The starting design is a 70-residue helical minibinder: SEEERRADRFIDVMYEGALRRRDPEAIRNFRRQFRRFIRRKERRYGRGFGRRQRRKVRRYIRELLRLLRQ

Its target is a DnaB-like helicase N-terminal domain-containing protein from Microbacterium sp.: MSIADISEERLGGPRTPERTPPHDMLAEQSALGGMLLSGDAVADVIETLRGTDFYVPKHELIFEAILNLYSHGEPTDVVAVTDELIKTGELRRAGGADYLHSLTSIVPTAANAAYYASIVNERALLRRLVEA

Computed backbone of the complex, before any changes:
């Protein structure tokens, strides 16, 4: 164990070998997938999450597109979100239409979106603590 | 309570969206989505849960209507 390893531990950095910030890719995907399947899931997720809680940049883009549509009374399914991202010029950076479709396949239902949102929020809080 | 804080966050997000659009449809959507949201919460936590939240939304709706007339 080197002095550099000890110093990183004291500064509260991630303890993984890659030293990546805390996150959960599957929880982020599952929360977004639920939102694409159900407007009630959108309501459940936005009780807890903000776009900046997502670790993965394309997930923040997708979340903000969903939120914009929802707040304007528009549909929030994959087709509507794809169109919104086209209009804002962000579709490629969000992973393209194929990625959006894949998100709906990760979860069997929208029923657990709040659960996954709580995991995303917990990881975001941990990230903020270690970045301070 | 934490559930009231979460409901307040939902309300604030919806208000911000309606404020940006500033048209009658945005106000109708805000009312509709809030009613759906708060009825689900009242079933879970009891009829008294939504009292403060309903007052907050009424204040927000009055402000949105005022801005729309300008």
């Amino acid at each position: 164990m080197s002095i550099a390893d000890i110093s990183e531990e004291r500064l509260g950095g991630p303890r993984t070998p890659e030293r990546t910030p805390p996150h959960d890719m599957l929880a982020e995907q599952s929360a977004l997938g639920g939102m694409l399947l159900s407007g009630d899931a959108v309501a459940d997720v936005i009780e807890t999450l903000r776009g900046t809680d997502f670790y993965v940049p394309k997930h923040e883009l997708i979340f903000e597109a969903i939120l914009n549509l929802y707040s304007h009374g528009e549909p929030t399914d994959v087709v509507a979100v794809t169109d919104e991202l086209i209009k804002t010029g962000e579709l490629r950076r969000a992973g393209g239409a194929d990625y959006l479709h894949s998100l709906t396949s990760i979860v069997p239902t929208a029923a657990n979106a709040a659960y996954y949102a709580s995991i995303v929020n917990e990881r975001a809080l941990l990230r903020r603590l270690v970045e301070a | 309570s934490e559930e009231e804080r979460r409901a307040d966050r939902f309300i604030d997000v919806m208000y911000e969206g309606a404020l940006r659009r500033r048209d009658p449809e945005a106000i109708r959507n805000f009312r509709r989505q809030f009613r759906r949201f708060i009825r689900r919460k009242e079933r879970r936590y009891g009829r008294g849960f939504g009292r403060r939240q309903r007052r907050k939304v009424r204040r927000y709706i009055r402000e949105l209507l005022r801005l729309l007339r300008q």

Every structure and effect described here comes from computer prediction, not measurement.

The binder meets the target with its first two helices. On helix 1, Phe10, Val13 and Met14 cover a patch formed by target Ala43, Ile46, Leu67 and Tyr70. On helix 2, Arg36, Arg40 and Lys41 form salt bridges with target Asp40, Asp44 and Glu47, respectively. At the other end of the interface, binder Arg21 and Asn29 hydrogen-bond to the backbone around target Tyr70 to His72.

Each design is built from and compared with the reference, the best design so far. Residues belong to the binder unless marked as the target's.

## Design 1

What does p.Arg20His + p.Arg36Asp do to affinity?

Result: It sharply reduces predicted affinity. Arg20 on helix 1 has no stable partner, while Arg36 pairs with target Asp40. Aspartate would plausibly repel that acid, but the variant cannot be placed reliably, and neither substitution is isolated.

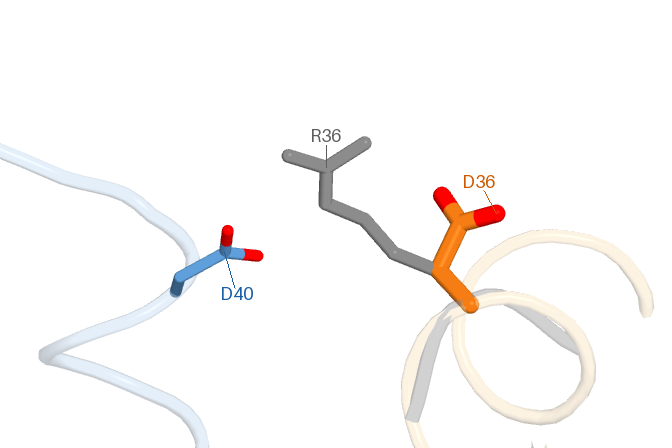
p.Arg36Asp overlaid on the earlier pose near target Asp40, with the old side chain gray, the new one orange and target residues blue. Each close-up shows one of several predicted models, with close polar atoms joined by dashes; the text follows the consensus of the predictions, so the two can differ.

## Design 2

Would p.Arg36Ala bind any differently from the reference?

Result: Yes, it is predicted to bind more weakly. Alanine loses the salt bridge to target Asp40, and hydrogen bonds to target Tyr70 rearrange. Since no repelling charge is added, the bridge itself appears useful.

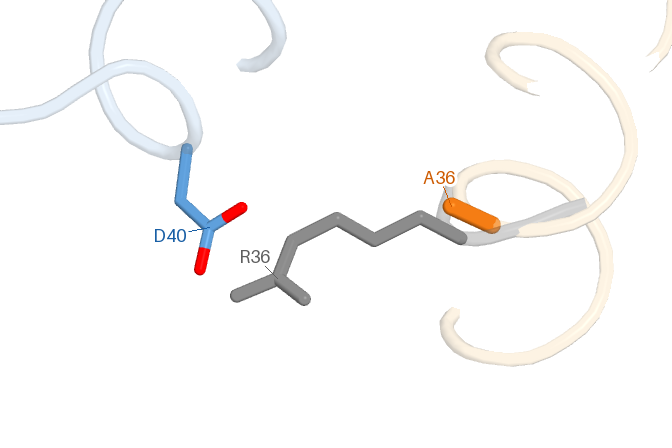
p.Arg36Ala beside target Asp40.

## Design 3

Does p.Glu25Lys improve affinity?

Result: Yes, predicted affinity improves greatly, and this design becomes the reference. Glu25 on helix 2 makes no lasting contact, whereas lysine forms a salt bridge with Glu74 in a target loop. Arg21 and Asp23 also gain hydrogen bonds, so the charge reversal probably helps secure this whole end.

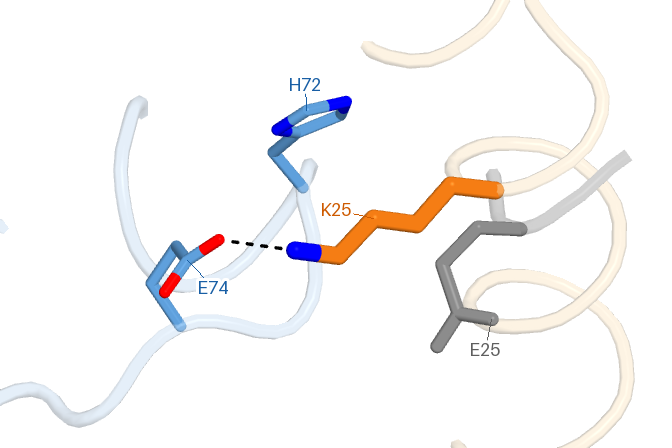
p.Glu25Lys with target His72 and Glu74.

## Design 4

How does p.Arg6Tyr + p.Arg21Leu stack up against the reference?

Result: Far behind it in modelled binding. In the reference, these helix 1 arginines hold opposite ends: Arg6 bridges to target Glu47, while Arg21 bonds to the backbone of target Asn68 and lies against target His72. The variant has no dependable pose, and losing either arginine could be responsible.

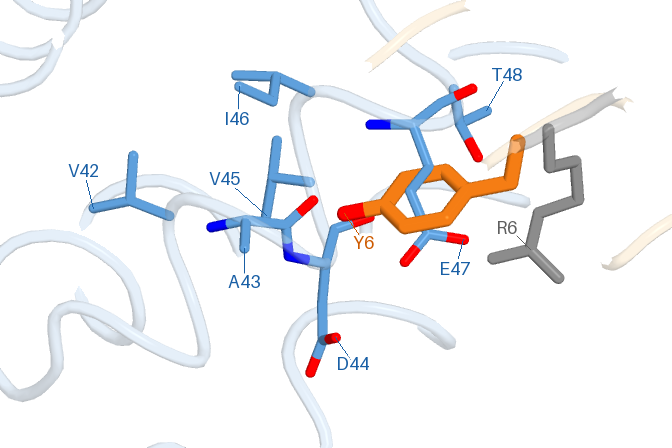
p.Arg6Tyr overlaid on the earlier pose, with target Val42 through Thr48.

## Design 5

Is there any binding benefit from p.Arg40Glu?

Result: None; it is a large predicted liability. Arg40 rests against target Asp40 and pairs with target Asp44, and glutamate keeps neither contact. A negative side chain likely suits this acidic patch poorly.

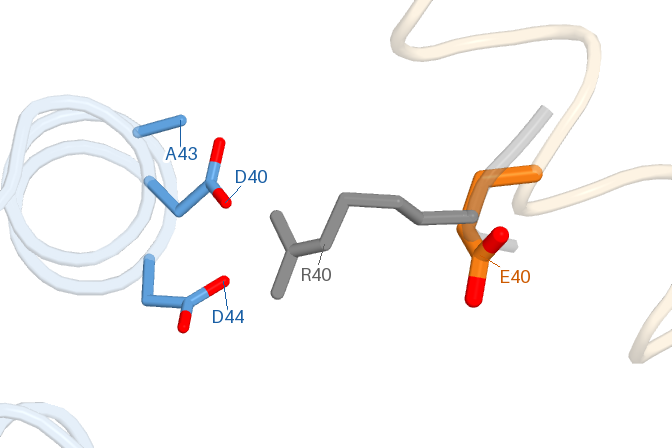
p.Arg40Glu with target Asp40, Ala43 and Asp44.

## Design 6

Is binding stronger or weaker with p.Arg21Ala + p.Asn29Tyr?

Result: Much weaker, as computed. Arg21 hydrogen-bonds to the target backbone at Asn68, and Asn29 does so at target Tyr70 and Ser71. Alanine cannot offer such a bond and tyrosine may be too bulky, but the variant's placement is uncertain and the two effects cannot be separated.

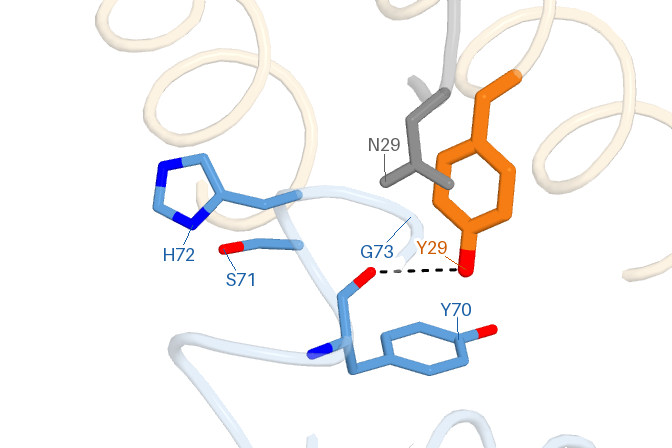
p.Asn29Tyr with target Tyr70, Ser71, His72 and Gly73.

## Design 7

What does p.Lys25His do to affinity?

Result: It reduces predicted affinity. The salt bridge to target Glu74 disappears, and histidine, shorter and mostly uncharged, finds no replacement. Together with Design 3, this suggests that the position benefits from a positive charge with reach.

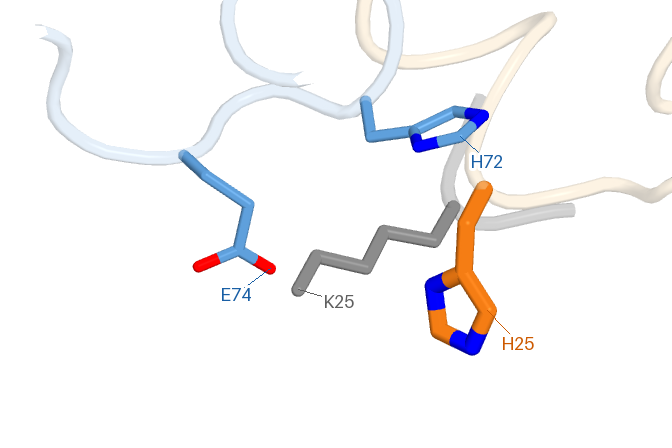
p.Lys25His with target His72 and Glu74.

## Design 8

Would p.Phe37Arg change how the binder holds the target?

Result: Yes, it is expected to bind more strongly, and it becomes the reference. Phe37 on helix 2 leans on target Glu47. Arginine lies along target Ala43 and Asp44 and bridges to both target Asp44 and Glu47. The better charge match apparently outweighs Arg40 losing its contacts with target Asp40 and Asp44.

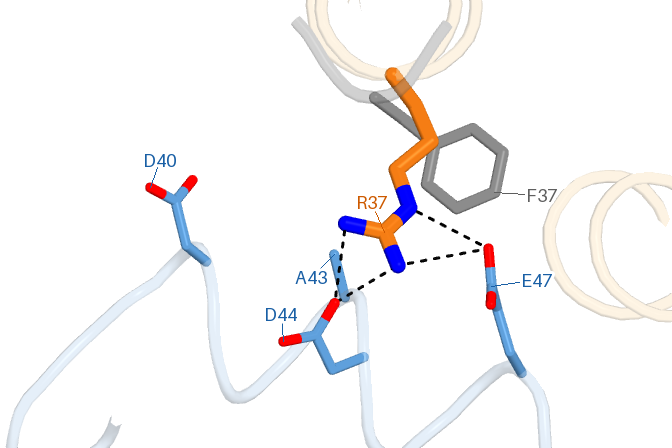
p.Phe37Arg with target Asp40, Ala43, Asp44 and Glu47.

## Design 9

Does p.Gly17Lys + p.Leu65Glu improve affinity?

Result: Yes, computed affinity improves, and both substitutions enter the reference. Gly17 on helix 1 only grazes target Ser71. Lysine spans the gap, pairing with target Glu64, hydrogen-bonding to target Asn68 and resting on target Leu67 and Ser71. Position 65 on helix 3 has no stable target contact before or after. Lys17 is thus the likelier contributor, though it is not tested alone.

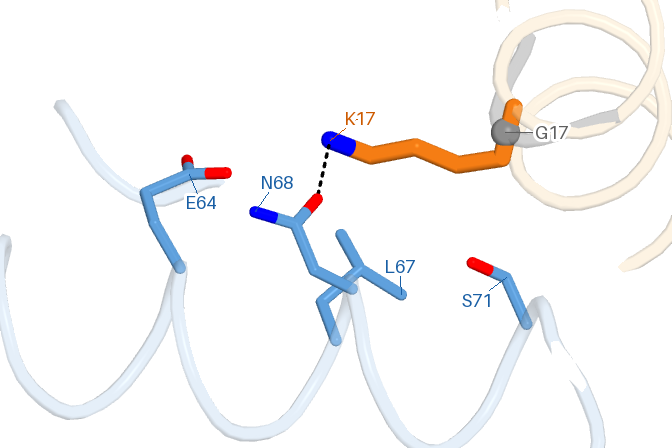
p.Gly17Lys with target Glu64, Leu67, Asn68 and Ser71.

## Design 10

How does p.Arg40Tyr compare with the reference?

Result: It falls far behind in predicted binding. In this reference Arg40 forms a salt bridge with target Asp40; with tyrosine, no reliable arrangement emerges. Both an acid and an aromatic ring fare badly here, which points to a need for positive charge.

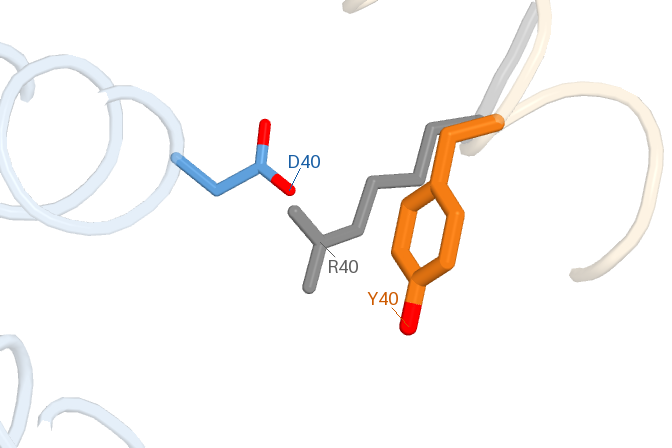
p.Arg40Tyr overlaid on the earlier pose beside target Asp40.

## Design 11

Does p.Arg37Leu bring any binding benefit?

Result: None; the modelled cost is large. Leucine merely brushes target Glu47, giving up the bridges to it and to target Asp44. Arg40 picks up target Asp44, but contacts with target His72 fall away. Like phenylalanine, a nonpolar leucine seems a poorer partner for these acids than arginine.

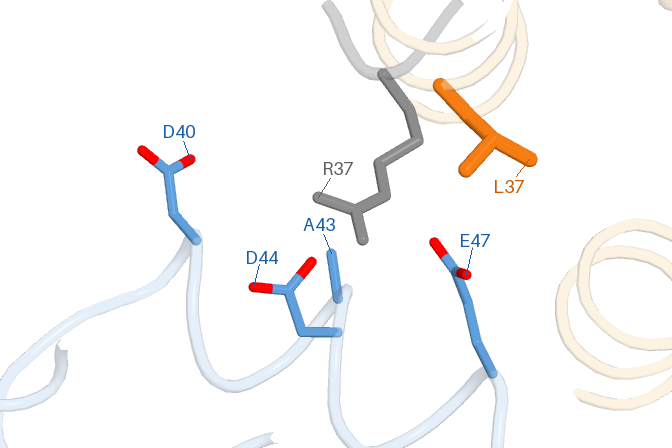
p.Arg37Leu with target Asp40, Ala43, Asp44 and Glu47.

## Design 12

Which word fits binding with p.Arg6Gln + p.Ala26Asp: stronger or weaker?

Result: Neither; it is predicted to be about equal, and the reference stays. Glutamine keeps Arg6's contact with target Glu47. On helix 2, Ala26 skims target Ser71 and His72, whereas aspartate hydrogen-bonds to that histidine. Arg21 meanwhile shifts from target His72 to target Ser71, so gains and losses may cancel.

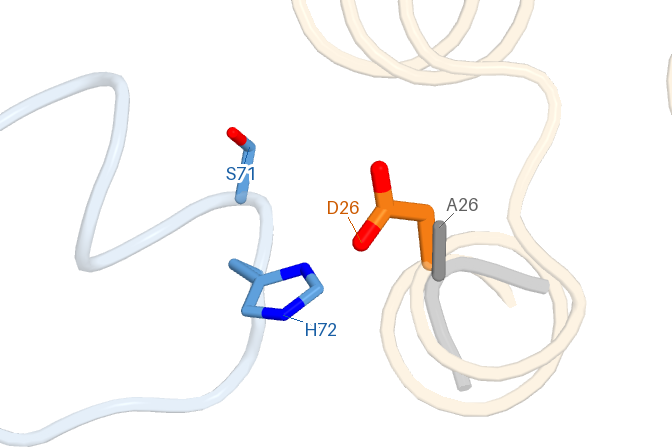
p.Ala26Asp with target Ser71 and His72.

## Design 13

What does p.Arg6Lys do to affinity?

Result: It leaves predicted affinity essentially alone and is not carried forward. Lysine lies against target Glu47 as arginine does, presumably because both are long and positive.

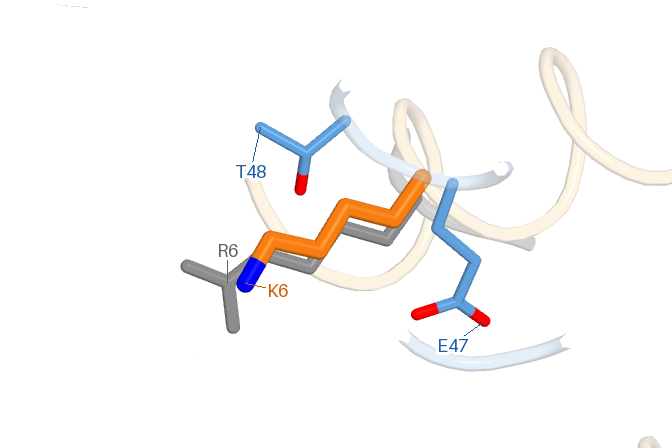
p.Arg6Lys with target Glu47 and Thr48.

## Design 14

Would p.Lys41His bind any differently from the reference?

Result: Yes, far more weakly in the prediction. The salt bridge to target Glu47 becomes a hydrogen bond, and new contacts from Arg9 and Phe10 do not compensate. Charge pairing here appears to matter more than polar contact alone.

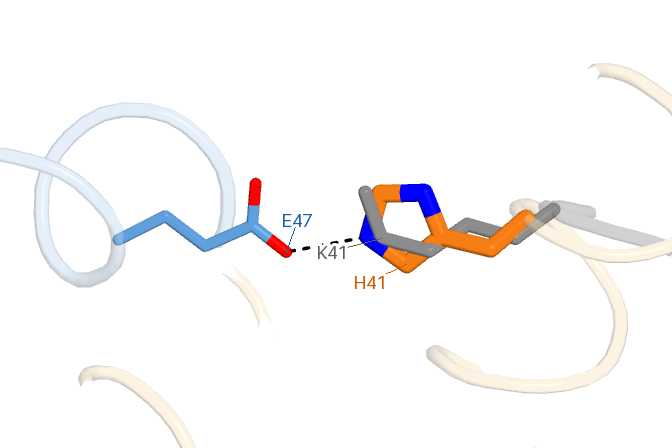
p.Lys41His beside target Glu47.

## Design 15

Does p.Arg6His + p.Phe10Met improve affinity?

Result: No, computed affinity drops steeply. In the reference, Arg6 touches target Glu47 and Phe10 nestles among target Ala43, Ile46 and Tyr70. Flexible methionine may fill that patch less well than a ring, but the variant's pose is unresolved and histidine could share the blame.

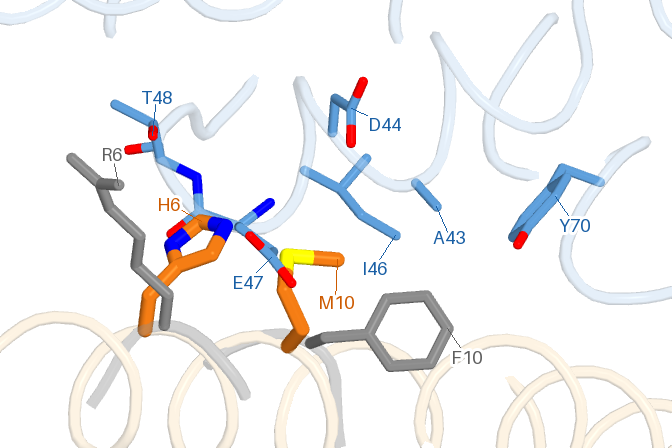
p.Arg6His + p.Phe10Met overlaid on the earlier pose, with target Ala43, Ile46, Glu47, Tyr70 and their neighbours.

## Design 16

How does p.Arg6Glu stack up against the reference?

Result: Far behind it in expected binding. Glutamate still touches target Glu47, but now brings like charges together. Arg9 loses its backbone hydrogen bond to that residue, and Arg40 its bridge to target Asp40. Since designs carrying lysine or glutamine here hold level, repulsion is the likely cause.

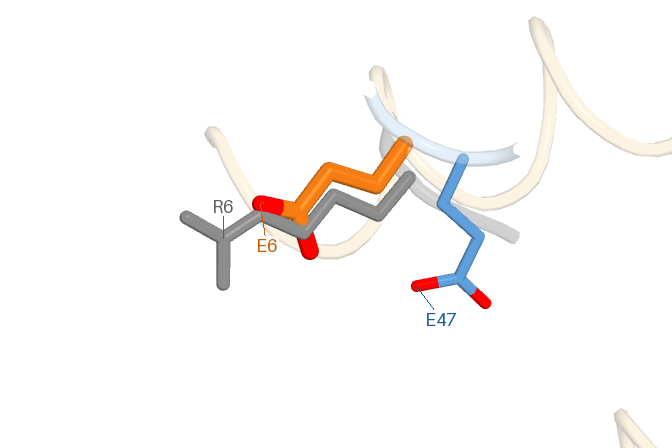
p.Arg6Glu beside target Glu47.

## Design 17

Is there any binding benefit from p.Lys17Pro + p.Asp23Glu?

Result: None; the pair is a large predicted liability. Proline still touches target Ser71 but loses target Glu64, Leu67 and Asn68, and may distort helix 1. In the binder's loop, Glu23 lacks Asp23's hydrogen bond to target His72. Lys25 also loses its bridge to target Glu74. Either substitution could contribute.

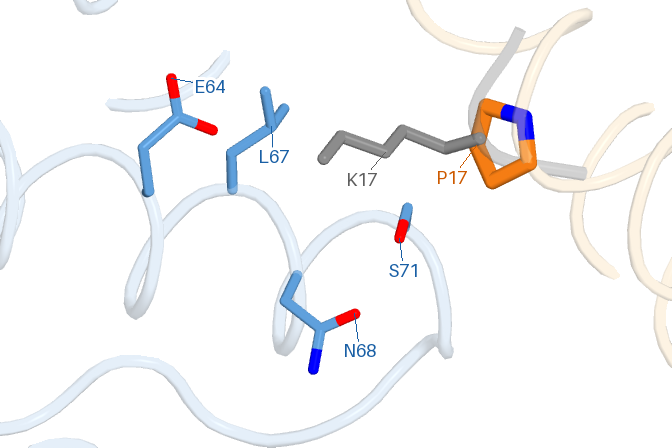
p.Lys17Pro with target Glu64, Leu67, Asn68 and Ser71.

## What the target wants

The best overall is Design 9: SEEERRADRFIDVMYEKALRRRDPKAIRNFRRQFRRRIRRKERRYGRGFGRRQRRKVRRYIRELERLLRQ

It carries p.Gly17Lys + p.Glu25Lys + p.Phe37Arg + p.Leu65Glu. Its interface is modelled with confidence, and its predicted binding is far better than the starting design's.

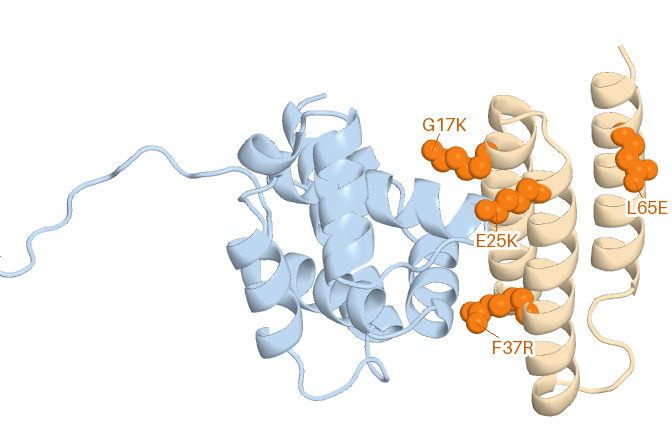
The final complex, with the target pale blue, the binder pale orange and side chains that differ from the start as orange spheres.

The predictions favor long, positive side chains facing the target's acids: Arg36, Arg37, Arg40 and Lys41 along target Asp40, Asp44 and Glu47, Lys25 at target Glu74, and probably Lys17 at target Glu64. These surround a nonpolar center of Phe10, Val13 and Met14, with hydrogen bonds from Arg21, Asp23, Asn29 and Gln33 around target Tyr70 to His72. Both groups seem worth keeping, although none of their members is tested alone.

Position 6 tolerates lysine and, at least alongside Asp26, glutamine. The predictions disfavor acids at positions 6, 25 and 40, and disfavor trading the salt-bridging residues of helix 2 for neutral ones, even a histidine that preserves a hydrogen bond.